# Binding the strand edge and aromatic face of a TLDc domain

A tryptophan on a β-strand near the target's C-terminus was the landmark of this site, with phenylalanines on one side and glutamates on the other. The target was a TLDc domain-containing protein from Clupeocephala, possibly a single domain of it, and the binder was a 66-residue miniprotein. All structures and binding effects here are computed estimates that experiments would need to confirm.

Target sequence: MASIDSPVLLAIKDMDNQVFGAFSSHPFRVSECCYGTGETFLYTFSPHFSIFRWSGENCYFVKGFLDSLQMGGGGGRFGLWLDADLHQGSSFSCHTFHNVPLLPHHDFTVQELEVWTFEYSKPALV

Starting binder: SIKTKSKISADLIDEILSFREEVDAVITIDEDTRILTIESDSLEELVSTLIELIAKIGHAIFFDRN

Predicted starting complex, target first:
Amino acid sequence: MASIDSPVLLAIKDMDNQVFGAFSSHPFRVSECCYGTGETFLYTFSPHFSIFRWSGENCYFVKGFLDSLQMGGGGGRFGLWLDADLHQGSSFSCHTFHNVPLLPHHDFTVQELEVWTFEYSKPALV
Amino acid sequence: SIKTKSKISADLIDEILSFREEVDAVITIDEDTRILTIESDSLEELVSTLIELIAKIGHAIFFDRN
């Protein structure tokens, strides 16, 4: 169920074959307010693997709109922005994750996009 | 433990099995169903493993595209 606290991993490959994305503590949805927890982070493989964890400066983890998805904010820009058609987006530095842009070019066109979900196995109860 | 599962295309199986030798997370593939399972005791390890797999394979594992 998208309404339960199942984390998701977003993986994006752009038209230049750069791989980057985000881990969200909660499923993506249209929302009135920012949501998520400090477990949320951004990542990139360009130029090498880097993870950008919560800075503690704000709580602008995720916000969904009918026309876009935003992750990370502050300073007037988004750590990751993705249009709702999943065709294009952008990445800038933001206060939430103290990240560098996830790509050498701020704007990108999506070649492939994957969303992975996770399932917790409860400890054996016997 | 924490796991993620996805159905994968048959042509990725050998590449994923080769990747399995490079990581500590438990990776299994049921070749009859083509369901990939990645499991770890650590969410951080599982997520890192999955990210590396996606980078190496370079295409959508969720979407069986045969």

The binder's first strand paired with the target's edge around Glu119 and Ser121. Its second helix covered target Phe23, Phe41 and Phe118, and the following loop reached target Trp116. Each variant was made from the reference, the best design up to that point, and compared with it. All substitutions were in the binder.

## The face around Trp116

L46F+L50K+F62E+F63D produced much looser predicted binding than the starting reference. Binder Leu50 had rested against target Leu9, Trp116 and Phe118, and binder Phe62 against Glu114 and Trp116. The variant had no reliable pose, but charges were plausibly a poor match for this oily surface and its acidic border.

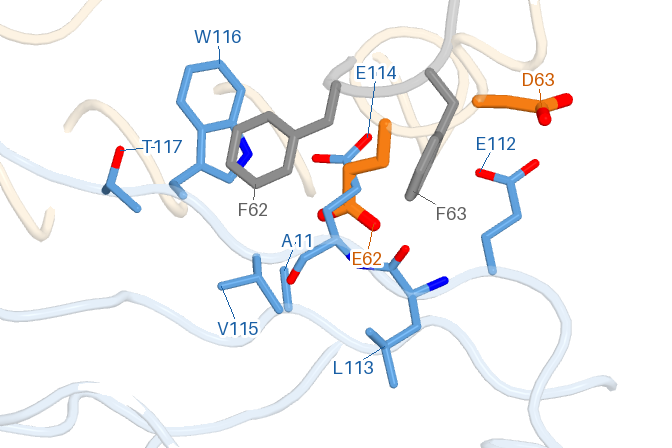
F62E and F63D near target Glu112, Glu114 and Trp116, with the variant laid onto the earlier pose, old side chains gray, new ones orange and target residues blue. Each close-up shows one of several predicted models, with close polar atoms joined by dashes; the description keeps to bonds found in a majority of the models.

In the L36I+L50T+F63W variant, the modelled bond with the target was weaker. Binder Leu36 and Phe63 had only grazed the target, so shortening the well-engaged Leu50 to a polar threonine was the likeliest cost. The pose was again too uncertain to check this.

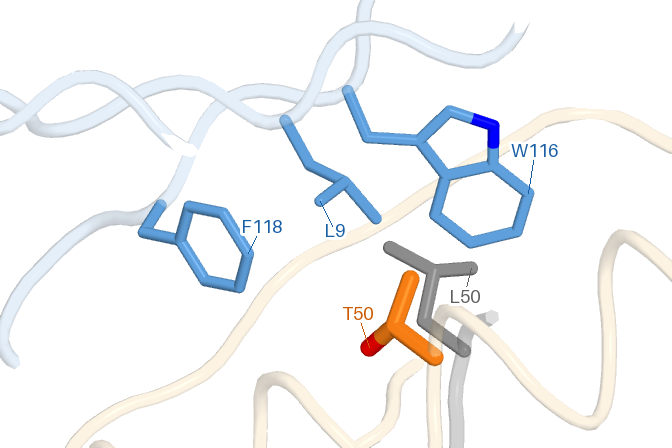
L50T beside target Leu9, Trp116 and Phe118.

Between the reference and S6Q+I51L+H59N, the better predicted binder was the variant, which became the reference. Binder Gln6 kept serine's contact with target Trp116 and added a hydrogen bond to Glu114. Binder Leu51 traded target Phe45 for Phe41, while binder Asn59 settled against Lys13. Any of these could have contributed.

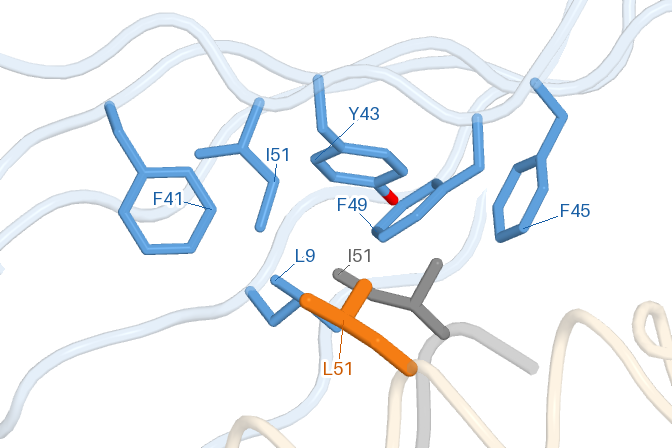
I51L among target Leu9, Phe41, Tyr43, Phe45 and Phe49.

In the Q6A+L12D+N59Y variant, predicted recognition of the target was poorer. Binder Ala6 still touched target Trp116 but could not hydrogen-bond to Glu114. Binder Tyr59 stayed against target Lys13, and position 12 lay outside the interface, where aspartate might have disturbed the binder's own first helix.

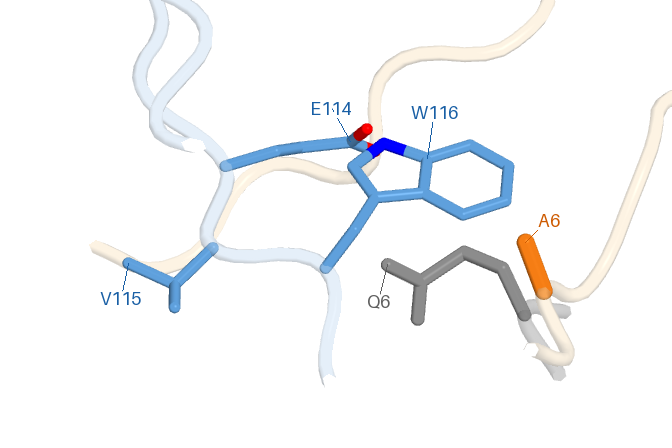
Q6A next to target Glu114, Val115 and Trp116.

## The paired strand and the helix beside it

With K3Y+A55G, predicted binding came out stronger, and both substitutions were carried forward. Binder Tyr3 preserved the backbone pairing with target Glu119 and added a further hydrogen bond to it. Binder Gly55 only brushed target Phe45, which alanine had contacted more fully, so that contact appeared dispensable.

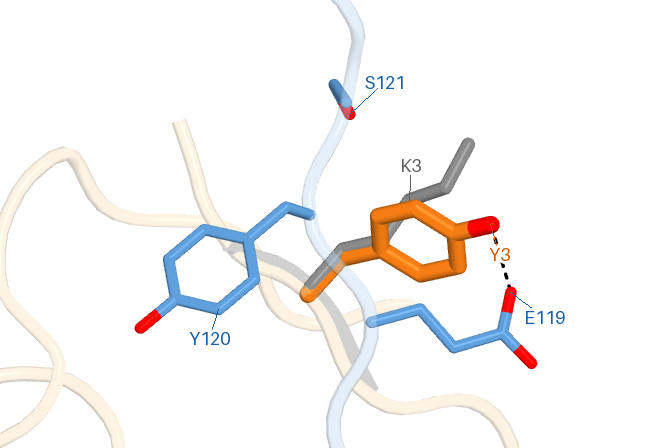
K3Y alongside target Glu119, Tyr120 and Ser121.

S1L+G55M+N59D produced looser computed binding than the reference. Binder Leu1 kept the backbone pairing with target Ser121 but lost serine's additional hydrogen bond. Binder Met55 restored contact with target Phe45, and Asp59 retained a backbone hydrogen bond to Lys13. More contact with Phe45 did not ensure a better design.

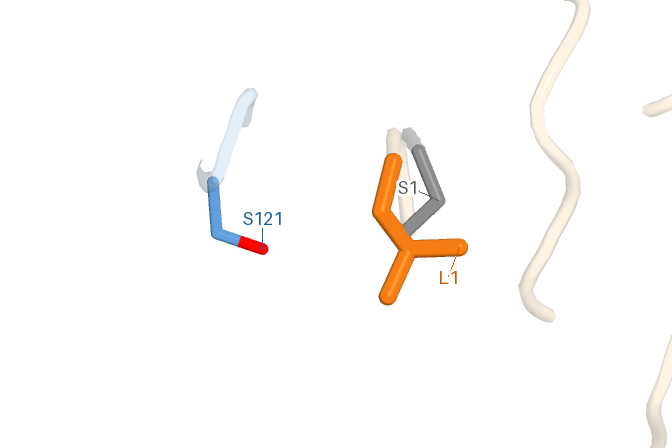
S1L beside target Ser121.

In the I2T+T4V+Q6S variant, the predicted bond was about as strong as in the reference, which was retained. Binder Thr2 lost target Phe118 but kept Tyr120. Binder Val4 still covered Trp116 and Phe118, without threonine's hydrogen bond to the Thr117 backbone. Binder Ser6 bonded to target Glu114, whereas glutamine had by then reached the Val115 backbone. Small gains elsewhere may have offset the losses.

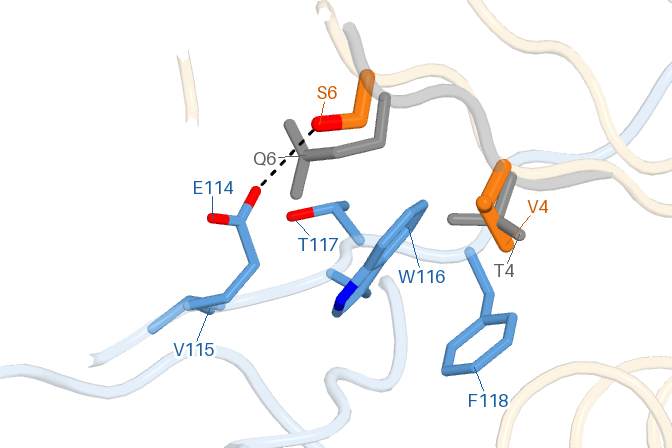
T4V and Q6S along the target strand from Glu114 to Phe118.

Of the reference and L43N+G55D, the better predicted binder was the reference, by a wide margin. Binder Asn43 exchanged leucine's nonpolar contact with target Phe118 for a hydrogen bond to Tyr120, and binder Asp55 lay against Phe45. Polar groups give up water when they meet an aromatic surface, a cost that one hydrogen bond probably could not repay.

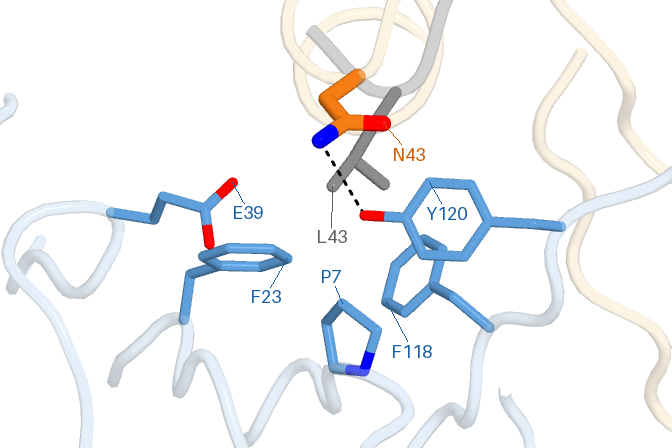
L43N near target Phe23, Phe118 and Tyr120.

In the S18D+L46V+A60E+D64N variant, modelled recognition was better, making it the new reference. Only position 46 consistently touched the target, and valine met Phe118 as leucine had. Elsewhere, binder Ile54 reached target Phe45, Tyr3 reached Tyr120, and Phe63 formed a backbone hydrogen bond to Glu114, while binder Ile2 left Phe118. The benefit may have been indirect.

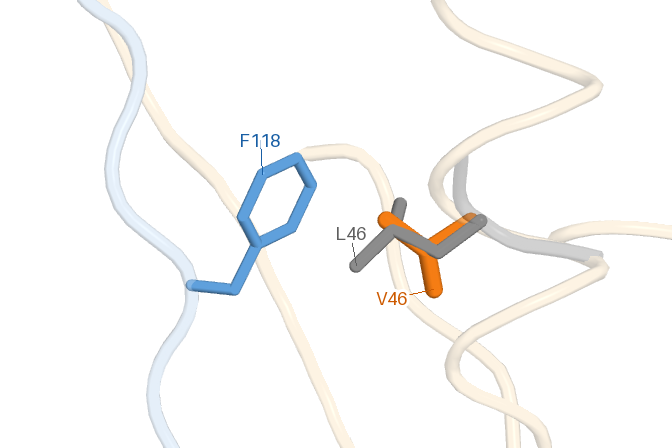
L46V against target Phe118.

## The C-terminal loop

With S1A+L50M+F62V, predicted binding came out far weaker. Binder Ala1 stayed paired with target Ser121, and Met50 touched the same residues as leucine. Binder Phe62 had spanned target Ala11, Lys13, Glu112 and Glu114, whereas valine reached only Glu114 and Trp116. Binder Phe63 also lost its backbone hydrogen bond, suggesting that the large ring at 62 had helped seat the loop.

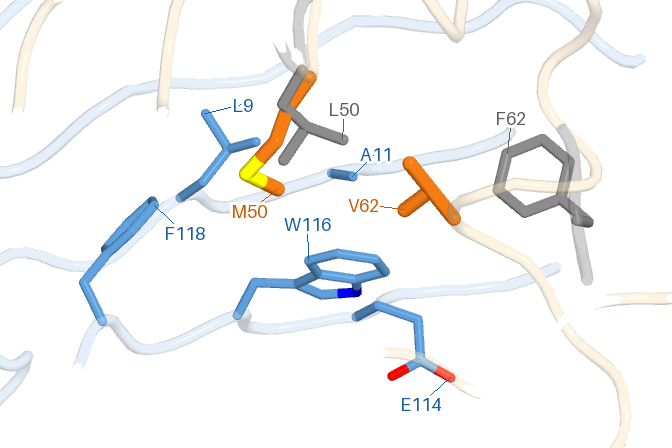
F62V and L50M near target Ala11, Glu114, Trp116 and Phe118, with the old binder laid onto the new pose.

L36A+F63Y produced looser predicted binding than the reference. Binder Ala36 no longer reached target Trp116. Binder Tyr63 merely skimmed Glu112 and Glu114, giving up phenylalanine's contact with Trp116 and its backbone hydrogen bond. Both changes uncovered the tryptophan, and a new contact from binder Ile61 apparently did not compensate.

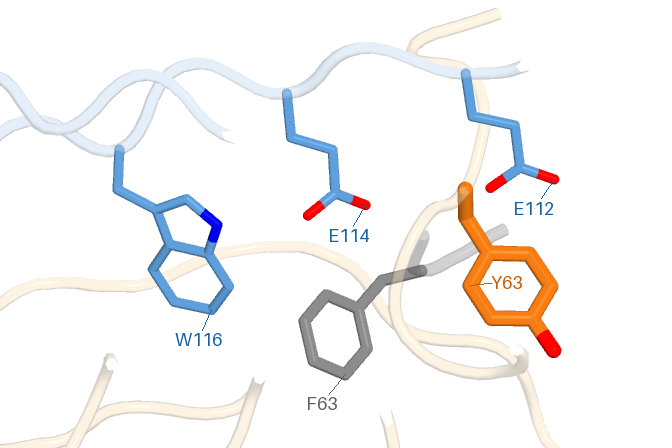
F63Y near target Glu112, Glu114 and Trp116.

In the I2F+Q6S+N59D+F63I variant, the computed bond was about as strong as in the reference, which stayed in place. Binder positions 2, 6 and 59 kept their target partners, Tyr120, Trp116 and Lys13. Binder Ile63 withdrew, but Ile61 met target Trp116 and Arg65 formed a salt bridge with Glu114. Neighbors could apparently stand in for Phe63.

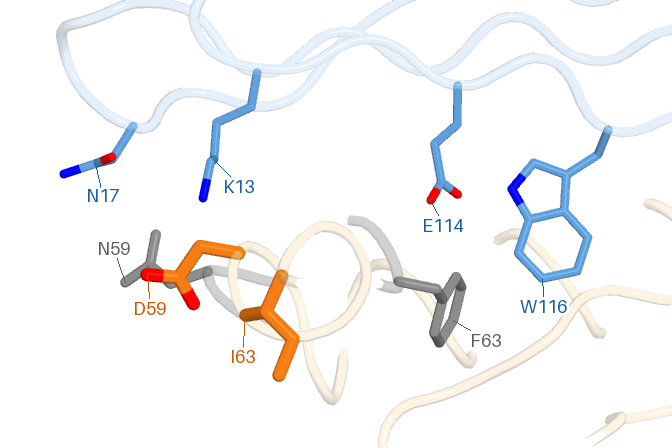
N59D and F63I with target Lys13, Asn17, Glu114 and Trp116.

Between the reference and Y3E+Q6Y+N59S+F62D, the far better predicted binder was the reference. Binder Glu3 remained paired with target Glu119 but brought a like charge close to it. Binder Asp62 did the same at target Glu112 while losing phenylalanine's broad contacts. Binder Tyr6 and Ser59 kept their former partners, so repulsion and the missing ring were the likelier causes.

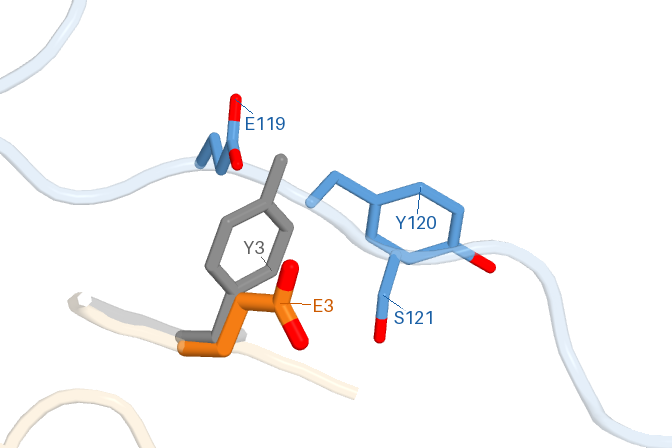
Y3E beside target Glu119, Tyr120 and Ser121.

## The helix over Phe23, Phe41 and Phe118

In the V47I+S48D variant, predicted recognition was better, and it became the reference. Binder Ile47 met target Phe23, Phe41 and Phe118 as valine had, perhaps filling the space more fully. Binder Asp48 came only marginally near target Arg53, with no salt bridge evident. The helix contacts also shifted away from target Leu9 and Tyr43, toward Pro7, Phe49 and the target's Ile51.

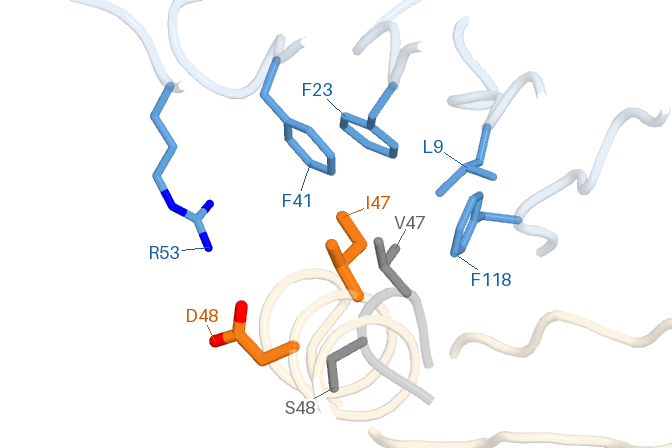
V47I and S48D with target Phe23, Phe41, Arg53 and Phe118.

With T4I+Q6N+I47K, modelled binding came out weaker. Binder Ile4 kept its aromatic neighbors but lost the hydrogen bond to target Thr117, and Asn6 bonded to Glu114 instead of the Val115 backbone. Binder Lys47 lost target Phe118 and placed a charged side chain beside Phe23 and Phe41. Since valine had been tolerated at position 4, the lysine was the stronger suspect.

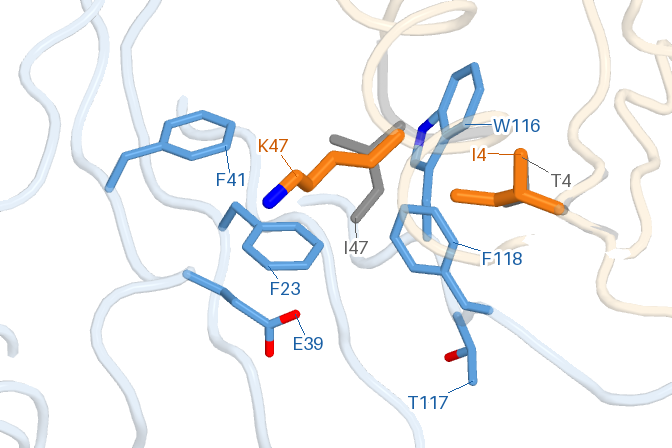
T4I and I47K near target Phe23, Phe41, Trp116, Thr117 and Phe118.

L50I+I61V produced looser predicted binding than the reference. Binder Ile50 kept target Trp116 and Phe118 and regained Leu9, but several recently gained helix contacts disappeared. Binder Val61 left Trp116 and only grazed target Lys13. Either the shorter loop residue or isoleucine's branching near the helix backbone could have been responsible.

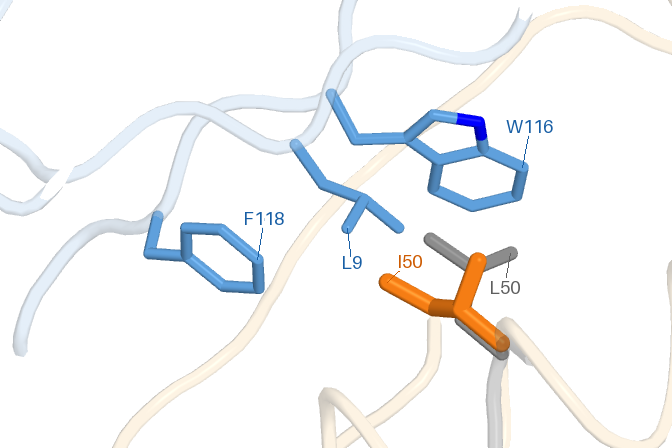
L50I among target Leu9, Trp116 and Phe118, with the old binder laid onto the new pose.

## The assembled interface

The best design was the V47I+S48D variant, which also carried K3Y, S6Q, S18D, L46V, I51L, A55G, H59N, A60E and D64N. It was predicted to bind far better than the starting design, with a confidently modelled interface.

Final binder: SIYTKQKISADLIDEILDFREEVDAVITIDEDTRILTIESDSLEEVIDTLLELIGKIGNEIFFNRN

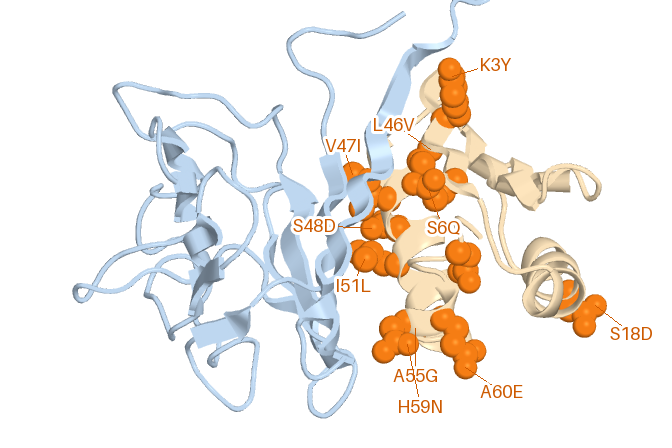
The final complex, with the target pale blue, the binder pale orange and side chains that differ from the start as orange spheres.

The predictions favored a binder strand paired with target Glu119 and Ser121, with tyrosine at position 3, threonine or valine at 4, and glutamine or serine at 6. On the helix, they favored aliphatic side chains at 43, 46, 47, 50, 51 and 54 over the target's aromatic face, with glycine at 55. In the loop, they favored Ile61 against target Trp116 and phenylalanines at 62 and 63, the latter being more replaceable.

Every variant that replaced binder Leu50 or Phe62 fared worse, although none changed either residue alone. The predictions also argued against polar or charged side chains on the helix's contact face, acidic ones facing target Glu112 or Glu119, and shorter ones that left Trp116 uncovered.